# Reshaping a nanobody against a bacterial DUF2795 protein

The surface this nanobody covers is formed by helices and neighboring loops, with hydrophobic side chains lying beside polar ones. It belongs to a bacterial DUF2795 domain-containing protein.

Target sequence: MSDELLDQAMLFEVVENQLADNYPKQVTETLMRLRMTGHSREEAIELIACALAPEMIDVIEHQQSFNLDRYAGHLAQLPETPWLTDEE

Starting nanobody: QVQLVESGGGLVQAGGSLRLSCAASGYTDGLEKMGWYRQAPGKERELVAGINLLIYYEYYADSVKGRFTISRDNAKNTVYLQMNSLKPEDTAVYYCAATLIDNPDYIYWGQGTQVTVSS

Co-folded model of the target and the binder:
Amino acid sequence: MSDELLDQAMLFEVVENQLADNYPKQVTETLMRLRMTGHSREEAIELIACALAPEMIDVIEHQQSFNLDRYAGHLAQLPETPWLTDEE
Amino acid sequence: QVQLVESGGGLVQAGGSLRLSCAASGYTDGLEKMGWYRQAPGKERELVAGINLLIYYEYYADSVKGRFTISRDNAKNTVYLQMNSLKPEDTAVYYCAATLIDNPDYIYWGQGTQVTVSS
């Protein structure tokens, strides 16, 4: 597998696929909430991608199963992304 | 309780193509991964290709990259393996495999379909 497994375009494509399939349904629900609270569709997709990225890393690079509960929990916190805070 | 049924195997000359199908039935709402393993006589079963149905991520063994393509139907209960540029070393029994999100360590297996590539 190439070193380019997880770039921004890949993340956006996955989010769009989840929206198109309406699964996980928390993704569509989160998009609607972010749009209703003042975010553009593009901003909402970027925020959702922030929740998706660590979950995809766990599946792809760490051979973990997809953690739907954690993904949904992070989606519910958007636009805040405390799981991405780096102490440095 | 997931049942997997493979089809599409057969005999093909080197350089040819085959398309395998795997249909899942039973409790399919919780499927996370589906994919293909193969086992040649005297060898261990090895991963060929797989797809994570939740993140649309495809993964391939190095030996088949660029030649094989995994895909799925819209209902997420059938996966396909398009095998192009087949070589004699691709000869094996091909098994569909699936895992559920709630029990990812348990692998459901199909019965296998024979692929034979003649020189």
């Amino acid at each position: 597998m190439s070193d380019e497994l997880l770039d921004q375009a890949m993340l956006f494509e996955v989010v769009e696929n989840q929206l198109a399939d309406n699964y996980p349904k928390q993704v569509t629900e989160t998009l609607m909430r972010l749009r209703m609270t003042g975010h553009s569709r593009e901003e909402a997709i970027e925020l959702i991608a922030c929740a998706l990225a660590p979950e995809m890393i766990d599946v792809i690079e760490h051979q973990q199963s997809f953690n739907l509960d954690r993904y949904a929990g992070h989606l519910a916190q958007l636009p805040e992304t405390p799981w991405l805070t780096d102490e440095e | 309780q997931v049942q997997l049924v493979e089809s599409g195997g057969g005999l093909v000359q080197a350089g040819g193509s085959l398309r395998l199908s795997c249909a899942a039935s039973g409790y399919t709402d919780g499927l996370e991964k589906m994919g293909w393993y193969r086992q040649a006589p005297g060898k261990e079963r090895e991963l060929v290709a797989g797809i994570n149905l939740l993140i649309y991520y495809e993964y391939y063994a190095d030996s088949v990259k660029g030649r094989f393509t995994i895909s799925r139907d819209n209902a997420k209960n059938t996966v396909y393996l398009q095998m192009n540029s087949l070589k004699p070393e691709d000869t094996a029994v091909y098994y569909c495999a699936a895992t559920l999100i709630d029990n990812p360590d348990y692998i459901y297996w199909g019965q296998g379909t024979q692929v034979t590539v003649s020189s």

All structures here are computed, and every verdict on binding comes from a prediction, not a measurement. Residues are numbered sequentially along each chain, without an antibody numbering scheme. Target residues are called such; all others are the binder's.

At the start, CDR2 makes most of the contacts, through Leu54, Ile55, Tyr56 and Tyr57. Glu32 in CDR1 hydrogen-bonds to the backbone of target Phe66, Pro104 in CDR3 rests against target Ser65, and framework Arg72 forms a salt bridge with target Asp21.

## Round 1: Ile55Val/Tyr56Gln/Tyr59Met

Would ordering this variant be expected to give a better binder? No, a worse one.

In CDR2, Ile55 lies against target Met56, Val59, Ile60 and Phe66, while Tyr56 meets target Asn17, Gln18 and Asp21. Tyr59 has no steady partner. The variant cannot be placed confidently. Trimming one contact residue and removing another's ring may both cost, but their effects are inseparable here.

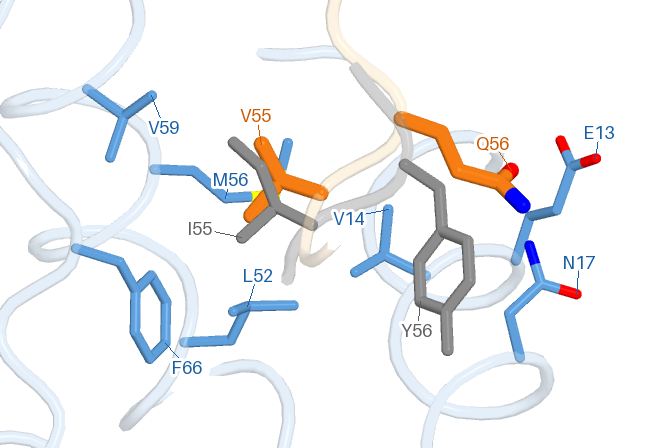
Ile55Val/Tyr56Gln near target Asn17, Met56 and Val59, with old side chains gray, new ones orange and target residues blue. Here and below, any dashes link polar atoms that lie close in one sampled model; the discussion ignores those that don't recur across predictions.

## Round 2: Ile55Arg/Pro104Val

Does predicted binding survive these changes intact? No, it weakens greatly.

No reliable pose emerges. Arginine brings a charge to Ile55's hydrophobic patch, where burial would be costly. Valine also removes the rigid proline beside target Ser65, so the blame may be shared.

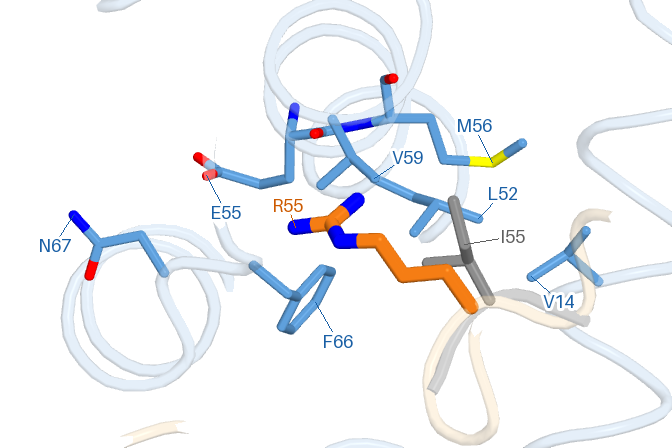
Ile55Arg, laid onto the earlier design's pose, near target Met56, Val59 and Phe66.

## Round 3: Ile55Val/Tyr56Lys/Tyr59His

Does this variant still hold onto the target as well in the model? No, it holds on less well.

Its placement is uncertain. Lysine could in principle pair with target Asp21, but any such benefit apparently fails to offset the lost ring, the shorter residue 55 or the change at 59.

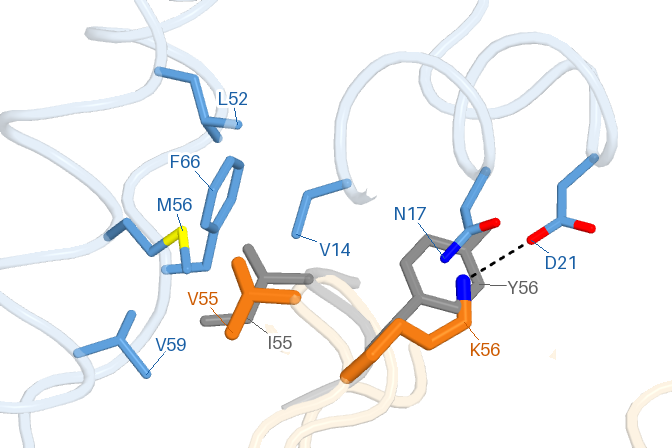
Ile55Val/Tyr56Lys near target Asn17, Asp21, Met56 and Val59.

## Round 4: Glu32Asp/Tyr56Pro/Glu58Thr

True or false: with these changes, predicted binding falls below the running best. True, far below.

No dependable complex forms. Aspartate may be too short for Glu32's hydrogen bond to target Phe66, and proline removes Tyr56's ring while constraining CDR2. Glu58 has no steady contact to lose.

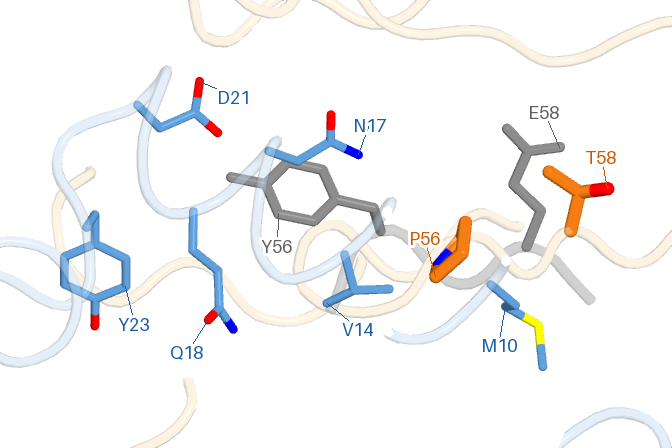
Tyr56Pro/Glu58Thr near target Asn17, Gln18 and Asp21.

## Round 5: Tyr56Gly

Is this variant worth ordering as a better binder? No, it is predicted to be worse.

Tyr56 lies along target Asn17, Gln18 and Asp21, hydrogen-bonding to the Asn17 backbone and to Asp21. Glycine removes the side chain and loosens the loop, leaving the pose unresolved. This single change shows that position 56 matters.

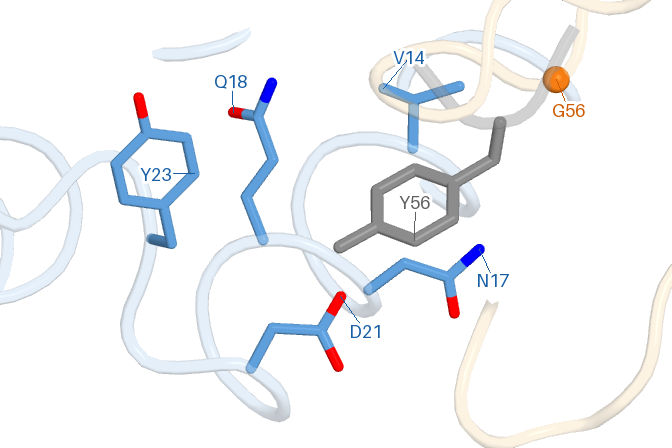
Tyr56Gly near target Asn17, Gln18 and Asp21.

## Round 6: Lys33Arg/Glu58Thr/Asn103Asp

Does modelled binding come through intact? Yes, and it improves.

In CDR1, Lys33 only grazes target Gln64, whereas arginine, with its broad array of donors, hydrogen-bonds to that residue's backbone. Positions 58 and 103 have no steady contact before or after. The new bond is a plausible cause, though it is not tested alone. All three changes enter the running best.

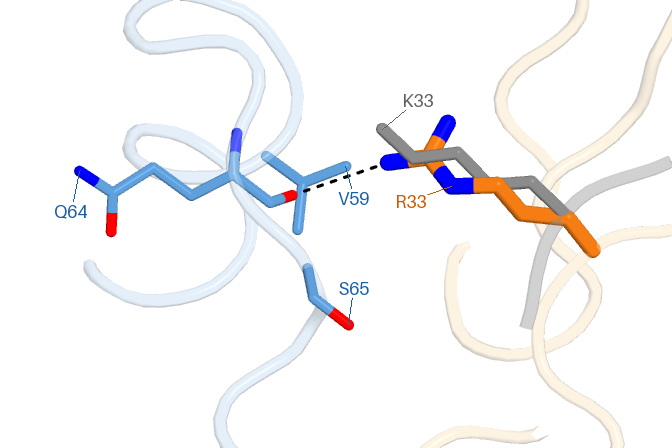
Lys33Arg near target Val59, Gln64 and Ser65.

## Round 7: Gly30Trp/Tyr57Val

Is the variant predicted to hold on as well as before? Yes, about as well.

Tryptophan in CDR1 only brushes target Tyr23, as glycine does, and valine keeps Tyr57's contact with target Ile60. Leu31 gains a backbone hydrogen bond to target Tyr23, without evident benefit. Position 57 seems not to need a ring. Neither change is kept.

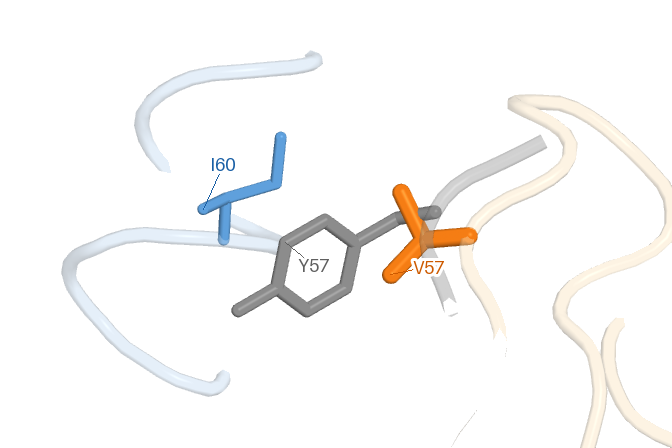
Tyr57Val beside target Ile60.

## Round 8: Ile55Thr

True or false: this variant is expected to bind less well than the running best. True, much less well.

Threonine is branched like isoleucine, but smaller and polar, and the model no longer settles on a pose. The patch of target Met56, Val59, Ile60 and Phe66 probably needs hydrophobic bulk and offers a hydroxyl little in return.

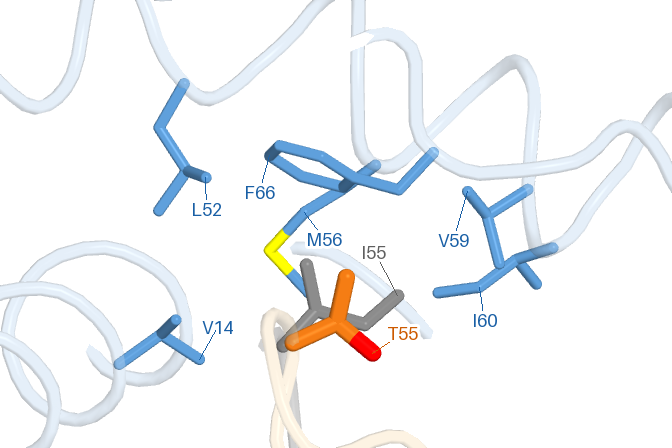
Ile55Thr among target Met56, Val59, Ile60 and Phe66.

## Round 9: Tyr56Arg

Would ordering this variant bring a predicted gain? No, a loss.

In the running best, Tyr56 touches target Asn17 and hydrogen-bonds to target Asp21. Arginine touches and hydrogen-bonds to target Asn17, but forms no salt bridge with the nearby aspartate. A flexible, charged chain seems a poor substitute for a flat ring.

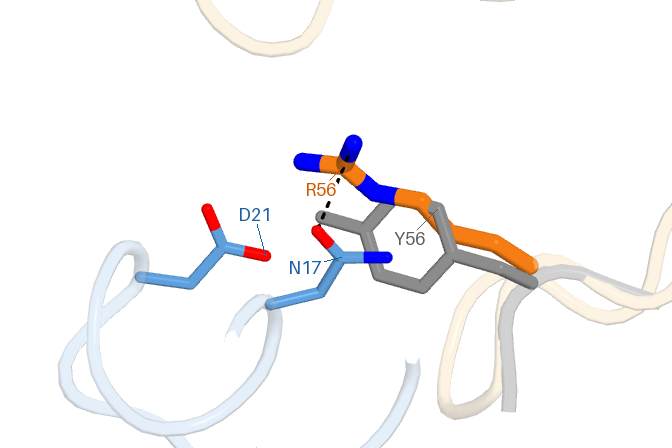
Tyr56Arg beside target Asn17 and Asp21.

## Round 10: Tyr56Phe/Ile101Val

Does computed binding survive this pair? Yes, and it strengthens.

Phenylalanine keeps the ring, gives up the hydrogen bond to target Asp21 and scarcely reaches target Asn17. In CDR3, Val101 meets target Phe66 and Leu68, just as Ile101 does in the running best. The contacts do not explain the gain, though the hydroxyl appears dispensable. Both changes are carried forward.

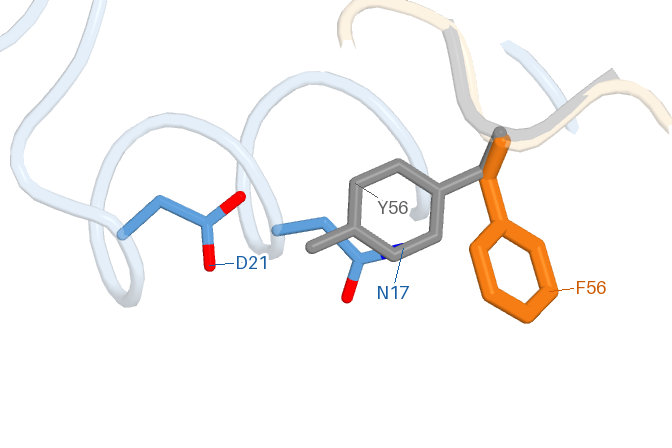
Tyr56Phe beside target Asn17 and Asp21.

## Round 11: Leu54Phe/Ile55Met

Does the modelled variant keep as firm a hold? No, its hold is far weaker.

Leu54 nestles against target Tyr23, Pro24 and Phe66, its backbone hydrogen-bonded to target Gln18. Both replacements are hydrophobic, yet no trustworthy pose remains. Shape may matter too: phenylalanine is bulkier, and methionine lacks isoleucine's branch.

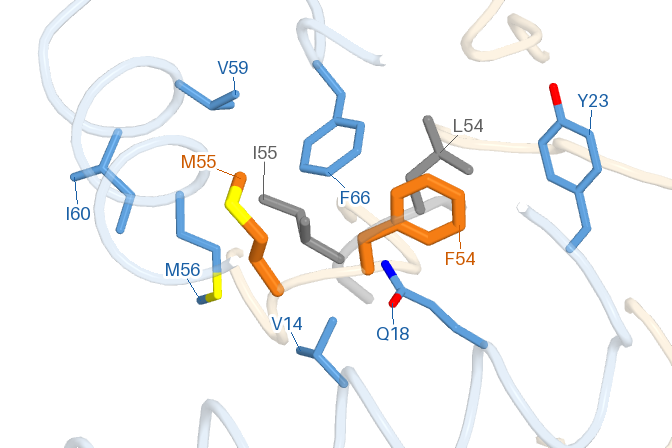
Leu54Phe/Ile55Met near target Tyr23, Met56, Val59 and Phe66.

## Round 12: Gly30Asp/Glu32Asp/Tyr57Ser

True or false: these changes lower predicted binding. True, by a wide margin.

The binder's position becomes uncertain. Shortening Glu32 may break its hold on target Ser65 and Phe66, serine offers target Ile60 little hydrophobic surface, and Asp30 adds charge near target Tyr23. Any of them could be responsible.

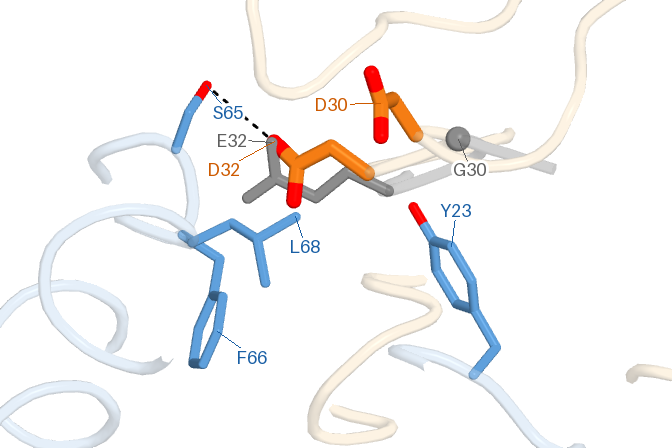
Gly30Asp/Glu32Asp near target Tyr23, Ser65 and Phe66.

## Round 13: Gly30Met/Asn52Tyr/Tyr57Trp

Should ordering this variant yield a better binder? No, the prediction is worse.

In CDR2, Tyr52 turns a glancing contact with target Val59 into a firm one and hydrogen-bonds to the backbone of target Gln64. Trp57 reaches target Met10 as well as Ile60. Met30 still only skims target Tyr23, to which Leu31 gains a backbone bond. However, Ile55 loses target Ile60 and Val101 loses target Phe66, suggesting that added bulk displaces more valuable contacts.

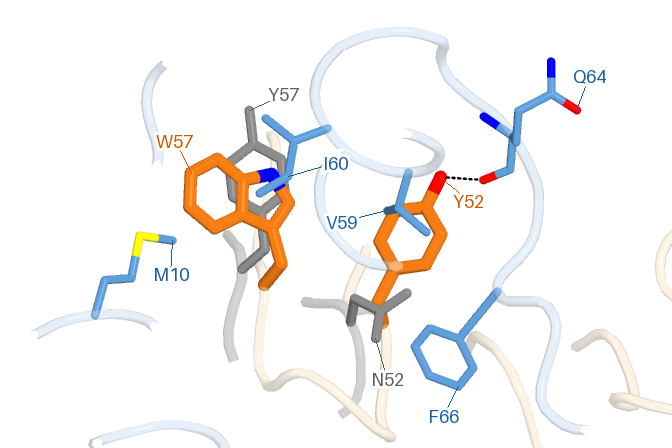
Asn52Tyr/Tyr57Trp near target Met10, Val59, Ile60 and Gln64.

## Round 14: Val101Tyr

Is binding predicted to stay intact? No, it weakens.

Valine touches target Phe66 and Leu68; tyrosine keeps only the leucine. Leu31's backbone bond to target Tyr23 appears again but does not compensate. A compact aliphatic residue probably fits this corner better than a ring.

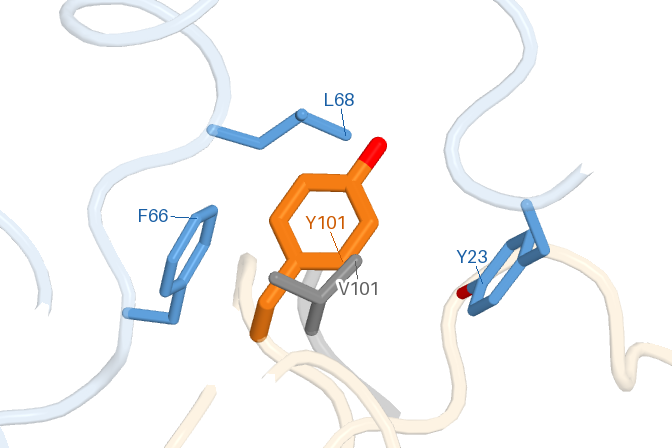
Val101Tyr near target Tyr23, Phe66 and Leu68.

## Round 15: Ile55Val/Phe56Arg

Is this variant expected to hold on equally well? No, far less well.

Val55 keeps target Met56, Val59 and Phe66 but falls short of Ile60, and Leu54 loses target Pro24. Arg56 now lies against target Asn17, and Asn52 against target Val59. Those additions apparently cannot repay thinner hydrophobic packing and the missing ring.

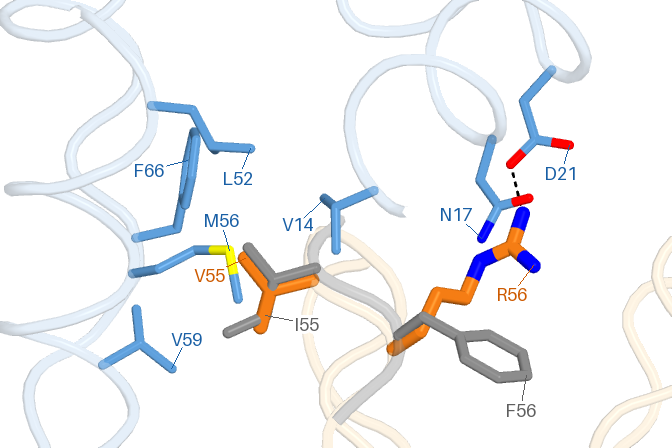
Ile55Val/Phe56Arg near target Asn17, Met56, Val59 and Phe66.

## Round 16: Arg33Glu/Leu54Ile/Thr58Glu

True or false: in the model, this variant binds less well than the running best. True, it does.

Arg33, which only grazes target Ser65 in the running best, becomes a glutamate with no steady contact. Position 58 remains unengaged. Ile54 keeps target Gln18, Pro24 and Phe66 but misses Tyr23, while Val101 loses target Phe66. The added negative charge may be unwelcome on this acidic target, though this round cannot single out a cause.

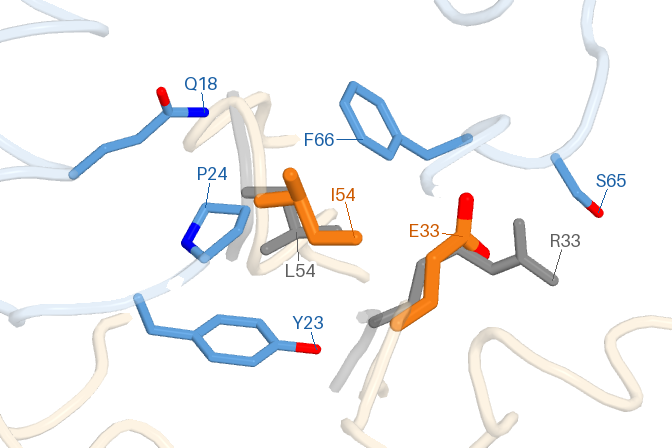
Arg33Glu/Leu54Ile near target Tyr23, Pro24, Ser65 and Phe66.

## Round 17: Leu54Ala

Would ordering this variant improve on the running best? No, predicted binding is much worse.

No convincing pose is found. Alanine could still make the backbone bond to target Gln18, so the likely loss is the side chain filling the space by target Tyr23, Pro24 and Phe66.

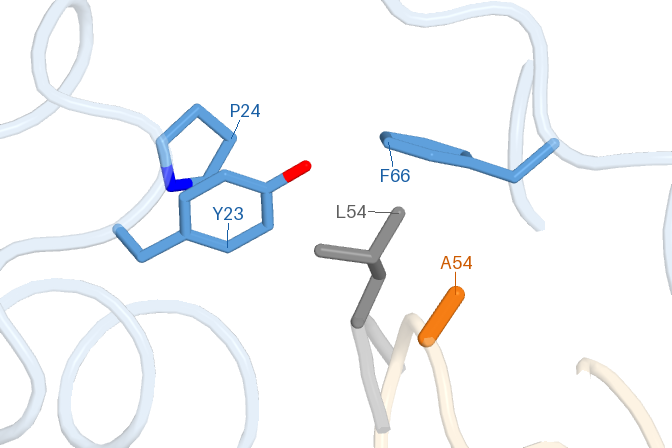
Leu54Ala beside target Tyr23, Pro24 and Phe66.

## Round 18: Leu54Phe/Ile55Phe

Does predicted binding withstand this pair? No, it drops sharply.

The model cannot seat the binder with confidence. Two rings replace the branched chains flanking target Phe66, and they probably crowd the site, although either might do so alone.

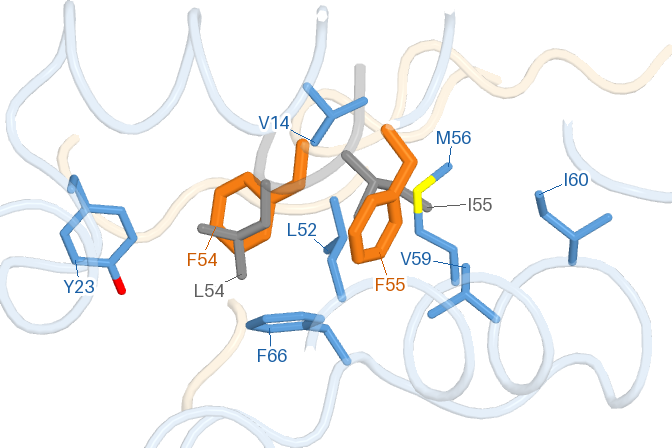
Leu54Phe/Ile55Phe near target Tyr23, Met56, Val59 and Phe66.

## Round 19: Leu54Ile

Does this variant hold on as well in the prediction? Yes, and even better.

Isoleucine keeps the backbone bond to target Gln18 and the contacts with target Tyr23, Pro24 and Phe66, while Phe56 gains contact with target Gln18. Moving the branch at constant size may seat CDR2 more snugly. This also points to the glutamates as the trouble in round 16. The change is kept.

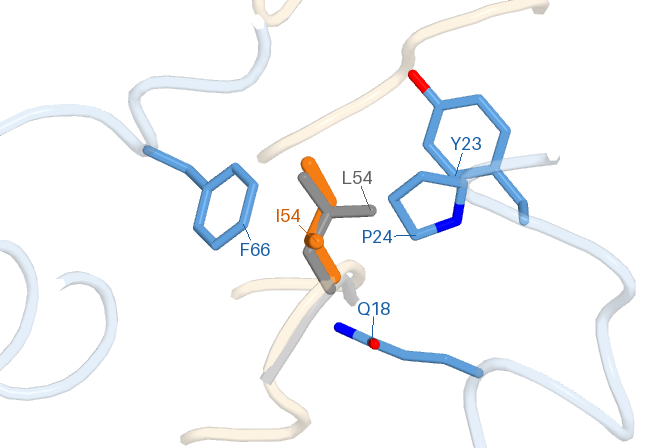
Leu54Ile near target Gln18, Tyr23, Pro24 and Phe66.

## The resulting design

The overall best carries Lys33Arg/Leu54Ile/Tyr56Phe/Glu58Thr/Ile101Val/Asn103Asp. It is predicted to bind far better than the start, with moderate confidence in its interface.

Final sequence: QVQLVESGGGLVQAGGSLRLSCAASGYTDGLERMGWYRQAPGKERELVAGINLIIFYTYYADSVKGRFTISRDNAKNTVYLQMNSLKPEDTAVYYCAATLVDDPDYIYWGQGTQVTVSS

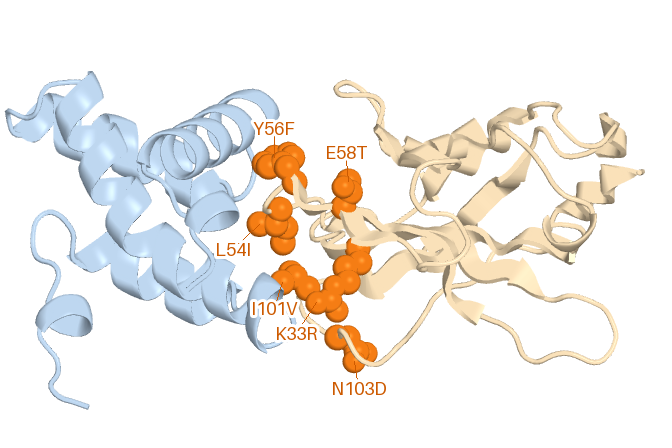
The final complex, with the target pale blue, the binder pale orange and side chains that differ from the start as orange spheres.

## What this target wants

The predictions favor branched hydrophobic residues around target Phe66. Isoleucine suits both position 54, by target Tyr23 and Pro24, and position 55, by target Met56, Val59 and Ile60. Position 56 favors an aromatic ring, which in the final model lies along target Val14, Asn17, Gln18 and Asp21. A compact aliphatic residue suits position 101, while 57 seems more tolerant.

Polar contacts frame this core: Glu32 and Arg33 bond to the backbone of target Phe66 and Gln64, and Arg72 pairs with target Asp21, although none is tested alone.

The predictions argue against shrinking 54, replacing Ile55, removing the ring at 56 or putting one at 101. They also discourage extra bulk that adds contacts at the core's expense.